Nanobody mutants against Stage 0 sporulation protein F

The target is the two-component system response regulator Stage 0 sporulation protein F, from Bacillaceae.

Target sequence: MKKILIVDDQYGIRVLLSELFKKEGYQTLQAANGMTAIELVKQECPDLVILDLKMPGMDGLEVFKNLKKLNEGVQVIFMTAYGELQLVQEFMKLGAITHFAKPFDIEEVCRTVKRVVPLDTKEMVRTK

Starting nanobody (VHH), numbered sequentially along the chain: QVQLQESGGGLVQPGGSLRLSCAASGFTIRSYIMSWVRQAPGEGREWVSDILVFTGGTFYADSVKGRFTIARDNVKNTLYLLMDSLKSDDTAVYYCARTNHITIGRMEYYDHWGQGTQVTVSS

Backbone model:
Amino acid sequence: MKKILIVDDQYGIRVLLSELFKKEGYQTLQAANGMTAIELVKQECPDLVILDLKMPGMDGLEVFKNLKKLNEGVQVIFMTAYGELQLVQEFMKLGAITHFAKPFDIEEVCRTVKRVVPLDTKEMVRTK
Amino acid sequence: QVQLQESGGGLVQPGGSLRLSCAASGFTIRSYIMSWVRQAPGEGREWVSDILVFTGGTFYADSVKGRFTIARDNVKNTLYLLMDSLKSDDTAVYYCARTNHITIGRMEYYDHWGQGTQVTVSS
């Protein structure tokens, strides 16, 4: 079962994304802050981290750098409230897969996650 | 052509109940967050509730939490608002709306709105 870690300080956004990805056939983990996110990556080894750029305390770039120290191959998609070119370029230079501007398009985020973390045919949710 | 049509409004006494319906046409609600918003006389619009239809996940404004229930029927392509324990300050025109964005209560992202149905709570 593929695991997705959602890191966002906004409870409602974490719940919306978690419910969406669970319905698509993923397991989900949630973290409200960077320290919890780092701990969960160590313990659970998620296949993908969706990481908020701006959070109280530790920003998303600092969290990403710490995750890469733990596992250089960790797959990360950033979430940003604003499309700041300099920050996006820094994330991509450090090996981020891509980024999303909030608020996300439901279908686009699902399509991107399925492309990055494909599900096995047996595990795909049969929906209409 | 995307359309949303609310119904079920009316006059009720305080403490009463109503069920609002919002029939959707031109799209399938399953792919959207569907919302109820209300507007009291002389006031701006106030977000009431969201549902991510695909999952059934629901969110409510504090002013209605515990009294209102948002629901959907995917077969009928219809959104509902079950209102219990109605108060005079629930008097408003109630609109349904939709968005394709992951957000809660951010009405600037709603791309289609119904015409509204009047709910009046008075003794």

Every statement about binding here comes from prediction, with structures and outcomes alike computed rather than measured.

Mutant 1. Against the target, the F59S and T99V double mutant is predicted to perform worse than the baseline, which is the starting design. The binder trades an aromatic ring for a small polar group in CDR2 and a hydroxyl for a methyl in CDR3. Neither design can be placed reliably on the target, so contacts cannot explain the decline. Both mutations are dropped.

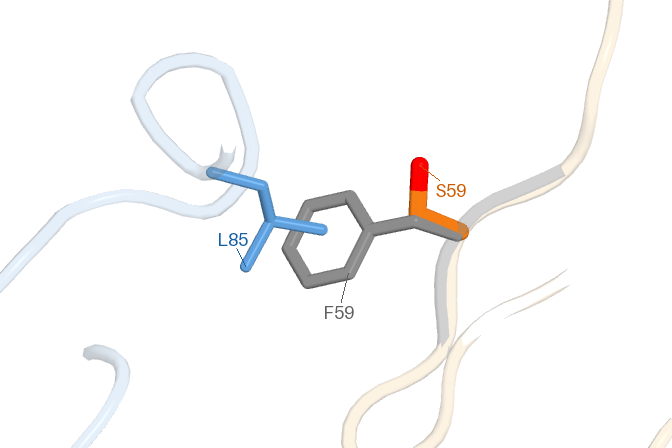
F59S near target Leu85, with the old binder laid onto the new pose, the old side chain in gray, the new one in orange and the target residue in blue. In every panel, a dashed line is a polar contact in that particular model; the text counts only contacts that most of the models share.

Mutant 2. With I102V, predicted binding is weaker than that of the baseline. This CDR3 side chain stays hydrophobic and branched but is one carbon shorter. Lost nonpolar surface is a possible cause, although neither pose is dependable enough to confirm it. The binder keeps Ile102.

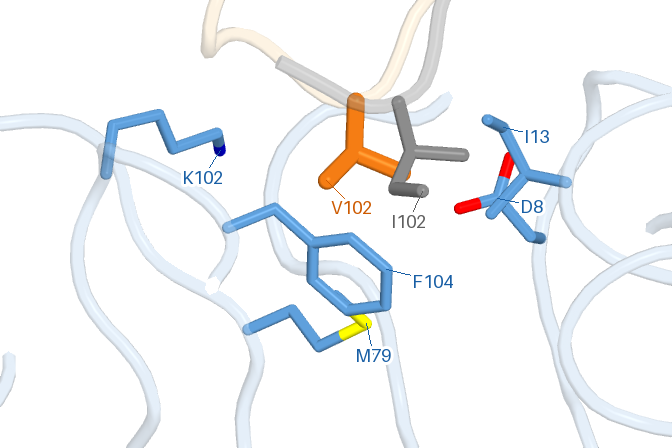
I102V with target Asp8, Ile13, Met79, Lys102 and Phe104, the old binder laid onto the new pose.

Mutant 3. The H101V mutant is expected to bind the target less tightly than the baseline. Valine removes a CDR3 side chain's ability to form hydrogen bonds, but with both poses uncertain, no particular lost partner can be identified. The starting design remains the baseline.

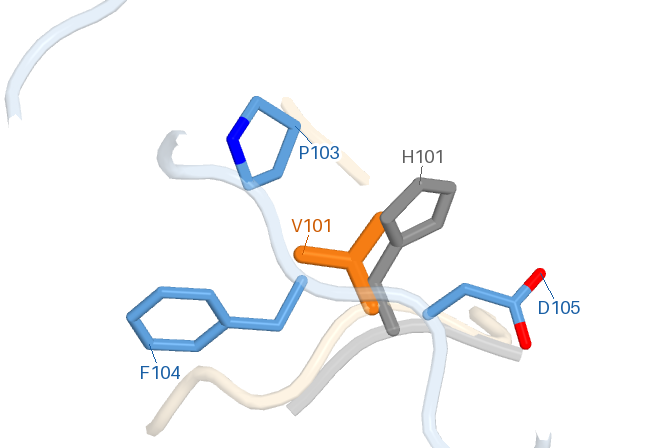
H101V beside target Pro103, Phe104 and Asp105.

Mutant 4. When F54E is applied, modelled binding to the target strengthens. The baseline has no trustworthy pose, whereas the mutant settles with Glu54 of CDR2 against target Lys23. An acidic side chain probably suits this positively charged neighbour better than a phenyl ring does, although the modelled contact is packing rather than a salt bridge. F54E is carried forward.

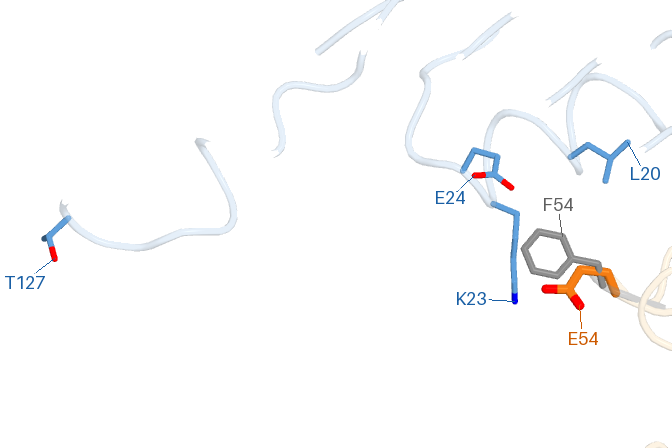
F54E with target Leu20, Lys23, Glu24 and Thr127.

Mutant 5. G57V is predicted to perform far better against the target than the baseline. In CDR2, Gly57 only grazes target Glu19, while valine rests against that helix residue. The added side chain likely fills space at the interface, and replacing glycine may also steady the loop. The baseline now carries F54E and G57V.

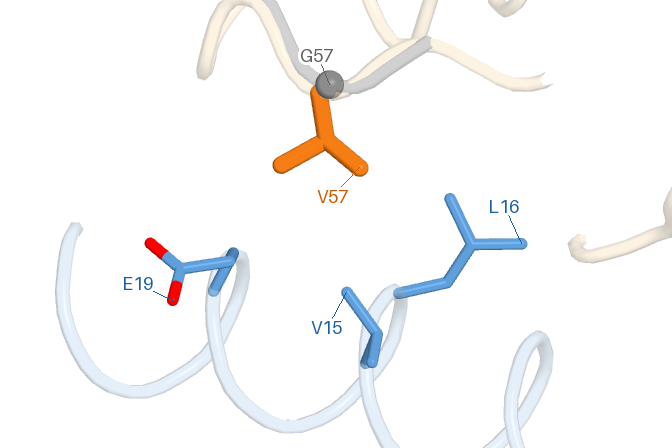
G57V facing target Val15, Leu16 and Glu19.

Mutant 6. For V57F with N100H, computed binding is weaker than the baseline's. Binder Phe57 keeps the contact with target Glu19 and also reaches Val15. In CDR3, His100 retains the backbone-to-backbone hydrogen bond with target Ile106 but lacks the bond that asparagine makes to target Asp105. Elsewhere, binder Ile33 gains contact with target Ile106, and binder Ile102 with target Leu20. The lost hydrogen bond or the bulky phenyl ring may outweigh this extra packing, but the two cannot be separated here. Neither mutation is kept.

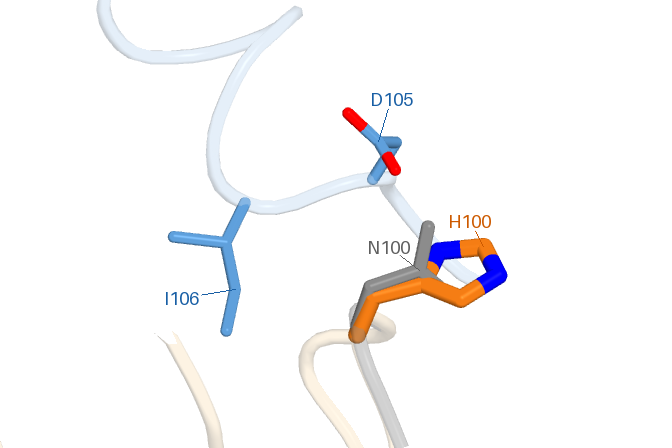
N100H next to target Asp105 and Ile106.

Mutant 7. With Y32W and I104Q, the complex is predicted to be far less tight than the baseline's. Before the change, Tyr32 of CDR1 only brushes target Ile106, and Ile104 of CDR3 lies against target Gly12 and Leu16. Afterwards the binder has no reliable placement. Polar glutamine may be a poor match for that nonpolar patch, or tryptophan may be too large for its site. The baseline stands.

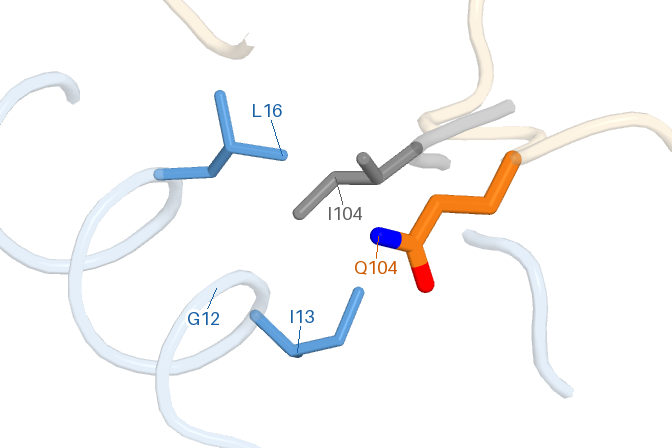
I104Q with target Gly12, Ile13 and Leu16, the mutant laid onto the earlier design's pose.

Mutant 8. When I104F and Y109K are applied, binding is expected to weaken sharply. In the baseline's CDR3, Ile104 covers target Gly12 and Leu16, and Tyr109 leans on target Pro103. The mutant's pose is too uncertain to read. Phenylalanine could crowd the helix, and lysine lacks the flat ring that pairs well with proline, so either could be responsible. Both are discarded.

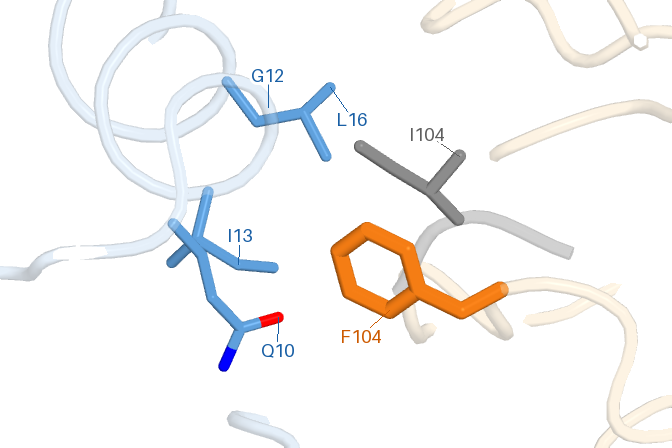
I104F with target Gln10, Gly12, Ile13 and Leu16, the mutant laid onto the earlier design's pose.

Mutant 9. Against the target, V57T with H101R is predicted to outperform the baseline. Threonine keeps the compact, branched shape of valine, and its contact shifts from target Glu19 to Leu16. Binder His101 sits against target Pro103 and Phe104, whereas Arg101 gives up the Phe104 contact, stays on Pro103 and hydrogen bonds to that proline's backbone. The new bond plausibly helps, but neither mutation is tested alone. Both join Glu54 in the new baseline.

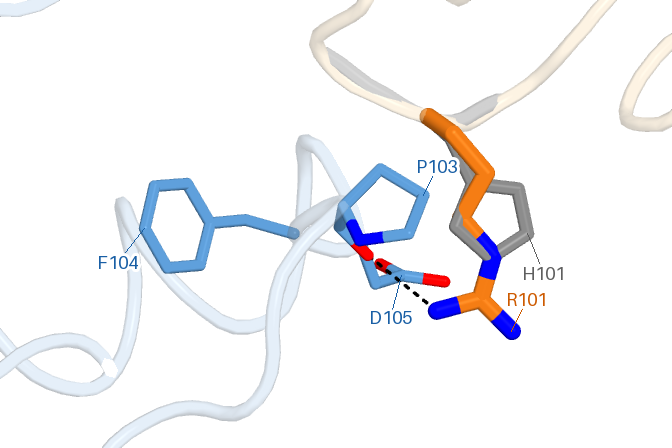
H101R alongside target Pro103, Phe104 and Asp105.

Mutant 10. For N100R, predicted binding is on par with that of the baseline. The hydrogen bond from binder Asn100 to target Asp105 gives way to salt bridges with target Asp105 and Glu107, while the backbone bond to target Ile106 persists. The cost of desolvating and ordering a long charged side chain may cancel the added attraction. The baseline keeps Asn100.

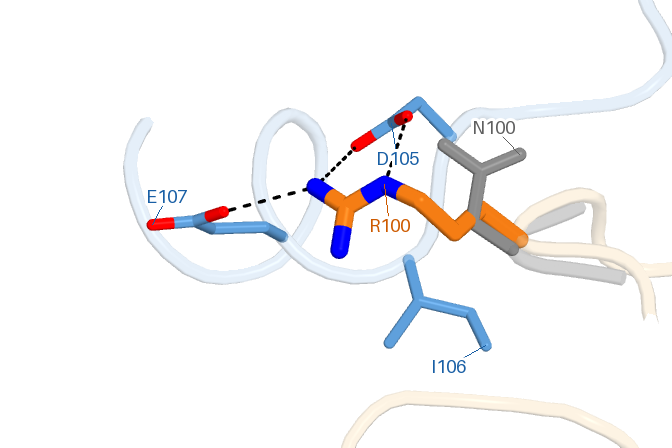
N100R with target Asp105, Ile106 and Glu107.

Mutant 11. T57L gives a complex that is modelled as less tight than the baseline's. Binder Thr57 contacts target Leu16, while leucine spreads across Val15, Leu16 and Glu19 of the same helix. At the same time, binder Phe59 loses its contact with target Val15. The larger side chain appears to compete with its neighbour for this surface, so its wider reach is no advantage. Thr57 stays.

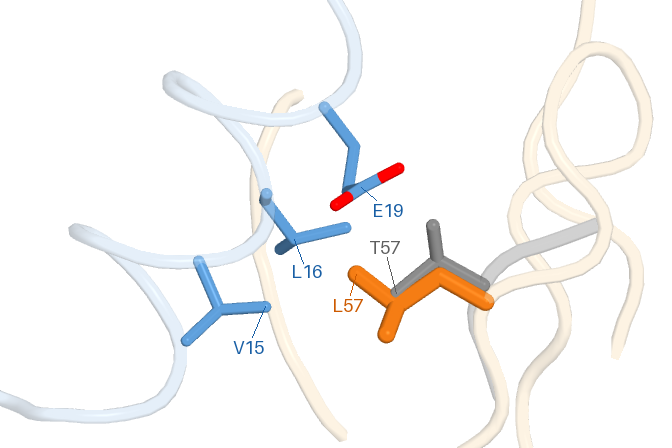
T57L facing target Val15, Leu16 and Glu19.

Mutant 12. When T57H and R101K are applied, binding to the target is predicted to weaken. Binder residue 57 moves from target Leu16 to Val15 and Glu19. Binder Lys101 still touches target Pro103 and forms a salt bridge with target Asp105, but lacks arginine's hydrogen bond to the proline backbone. That loss may matter, as may the extra bulk at position 57, which would fit the leucine and phenylalanine results. Neither mutation is retained.

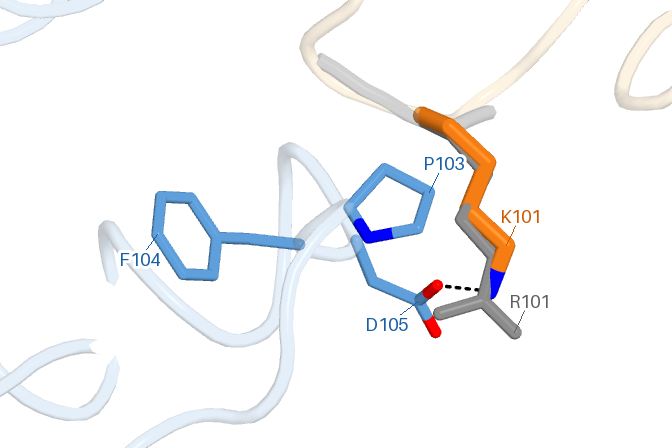
R101K near target Pro103, Phe104 and Asp105.

Mutant 13. The Y32A and N100K double mutant is expected to perform about as well as the baseline. Binder Ala32, like the tyrosine, has only marginal contact with target Ile106. Binder Lys100 loses the hydrogen bond to target Asp105 but preserves the backbone pairing with Ile106. Unless opposing effects cancel, this suggests that neither original side chain is essential. The baseline is unchanged.

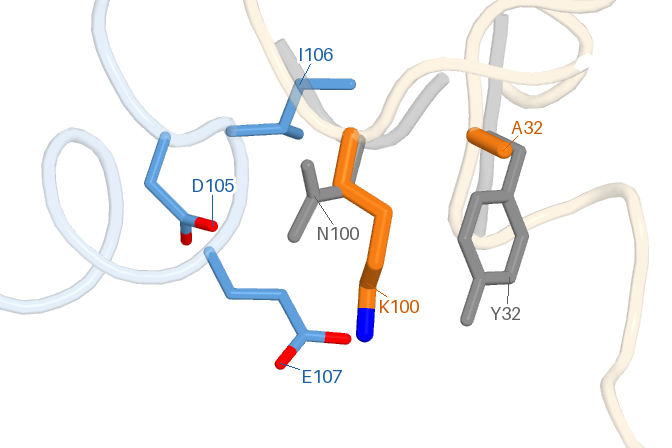
N100K and Y32A with target Asp105, Ile106 and Glu107.

Mutant 14. With Y109D, computed binding is far weaker than that of the baseline. Binder Tyr109 lies against target Pro103, and with aspartate in its place no dependable pose emerges. This single mutation shows that the position matters to the prediction. Together with the Y109K double mutant, it suggests that neither charge can substitute for the ring against proline. Tyr109 is kept.

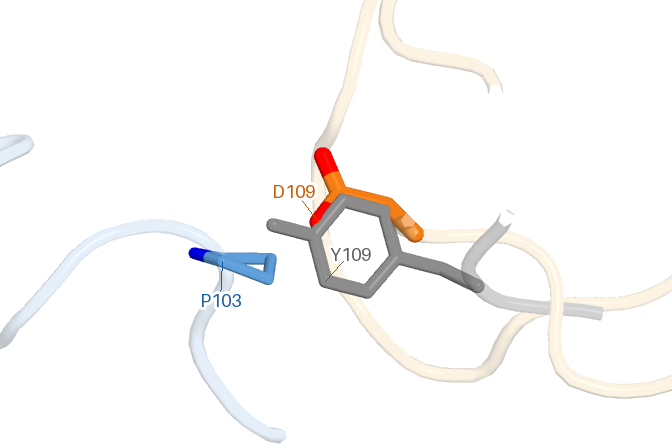
Y109D beside target Pro103, the mutant laid onto the earlier design's pose.

Mutant 15. The E54D mutant is predicted to bind about as tightly as the baseline. Binder Asp54 stays against target Lys23, as glutamate does, and adds a salt bridge and a backbone hydrogen bond to it. These additions bring no evident gain, so having an acid near the lysine may matter more than its exact geometry. The baseline retains Glu54.

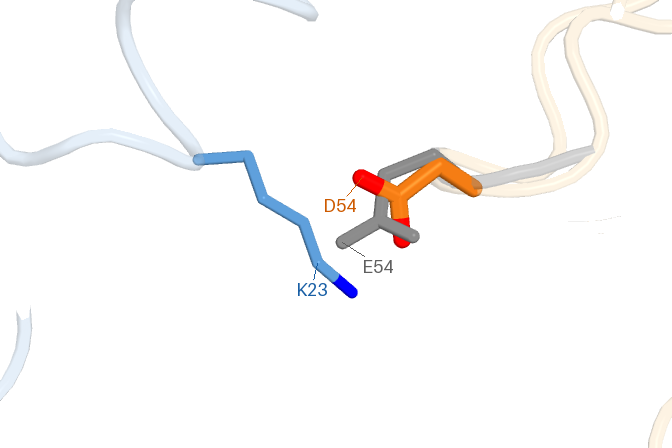
E54D next to target Lys23.

Mutant 16. When L52Y is applied, modelled binding weakens. Leu52 of CDR2 nestles against target Leu16 and Leu20. Tyrosine keeps both contacts and extends to target Ile106, while binder Glu54 gains a salt bridge with target Lys23. The contacts alone do not explain the decline, though a rigid ring with a polar hydroxyl may fit this aliphatic patch less well than leucine. L52Y is dropped.

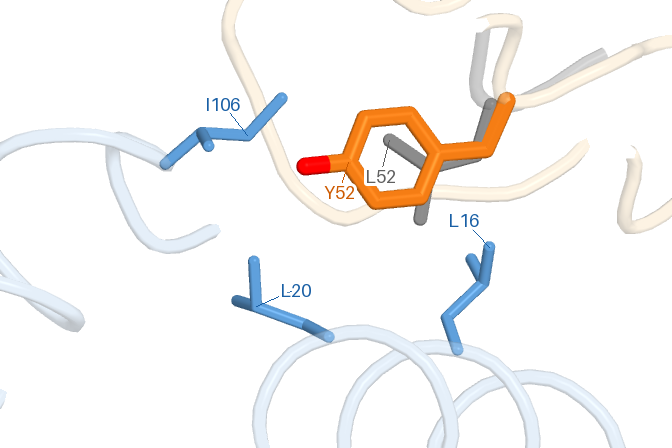
L52Y among target Leu16, Leu20 and Ile106.

Mutant 17. Against the target, F59V is predicted to fare worse than the baseline. Binder Phe59 spans target Gly12, Val15 and Leu16, whereas valine makes no lasting contact with the target. Binder Ile33 also loses target Leu16, although binder Ile104 picks up target Ile13. Valine seems too short to reach the helix, which is consistent with the earlier double mutant containing F59S. Phe59 stays.

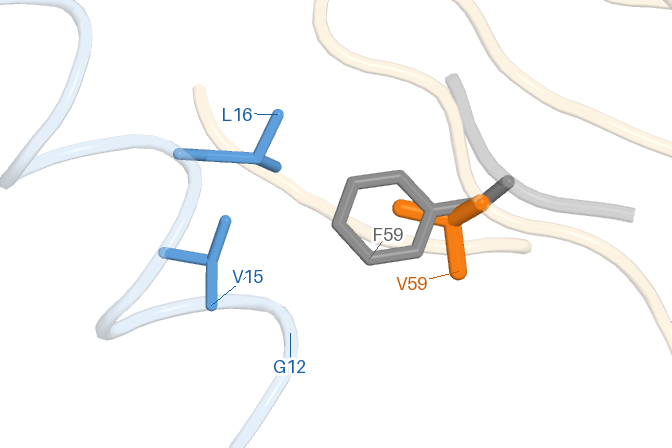
F59V with target Gly12, Val15 and Leu16.

The best design overall is mutant 9, which differs from the start by F54E, G57T and H101R. It is predicted to bind far better than the starting nanobody, and its interface is modelled with confidence.

Final sequence: QVQLQESGGGLVQPGGSLRLSCAASGFTIRSYIMSWVRQAPGEGREWVSDILVETGTTFYADSVKGRFTIARDNVKNTLYLLMDSLKSDDTAVYYCARTNRITIGRMEYYDHWGQGTQVTVSS

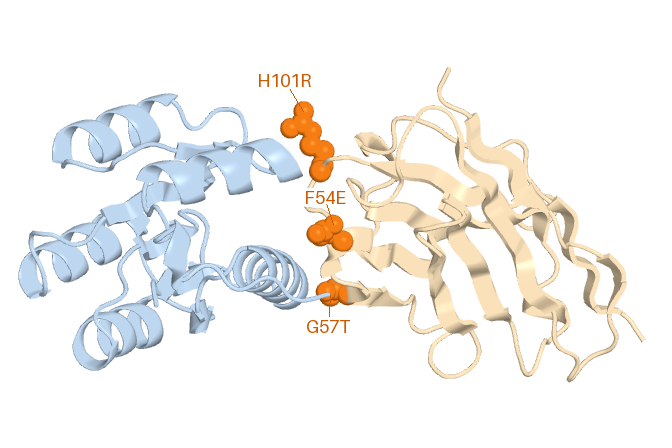
The whole final complex, with the target in pale blue, the binder in pale orange and the side chains changed by F54E, G57T and H101R as orange spheres.

The predictions favor a binder that covers the target's nonpolar helical surface and hydrogen bonds to the backbone from target Pro103 to Ile106. On the helical surface, binder Ile33, Leu52, Phe59, Ile102 and Ile104 converge on target Leu16, and binder Thr55 meets target Glu19 and Leu20. Fit appears to matter more than reach: the favored binder residues are leucine at 52, an aromatic ring at 59, isoleucine at 102 and a compact, branched valine or threonine at 57. Position 54 does well with either acid facing target Lys23.

In CDR3, the favored arrangement pairs the backbones of binder residues 100 and 102 with target Ile106 and Phe104, respectively, and sets binder Tyr109 and Arg101 against target Pro103, though the evidence for arginine comes only from double mutants. Position 100 accepts asparagine, arginine or, alongside Y32A, lysine. The predictions argue against glycine or bulk at binder position 57, tyrosine at 52, shorter side chains at 59 or 102, valine at 101 and aspartate at 109. Tryptophan at 32, glutamine or phenylalanine at 104 and lysine at 109 are also suspect, though each appears only with a second mutation.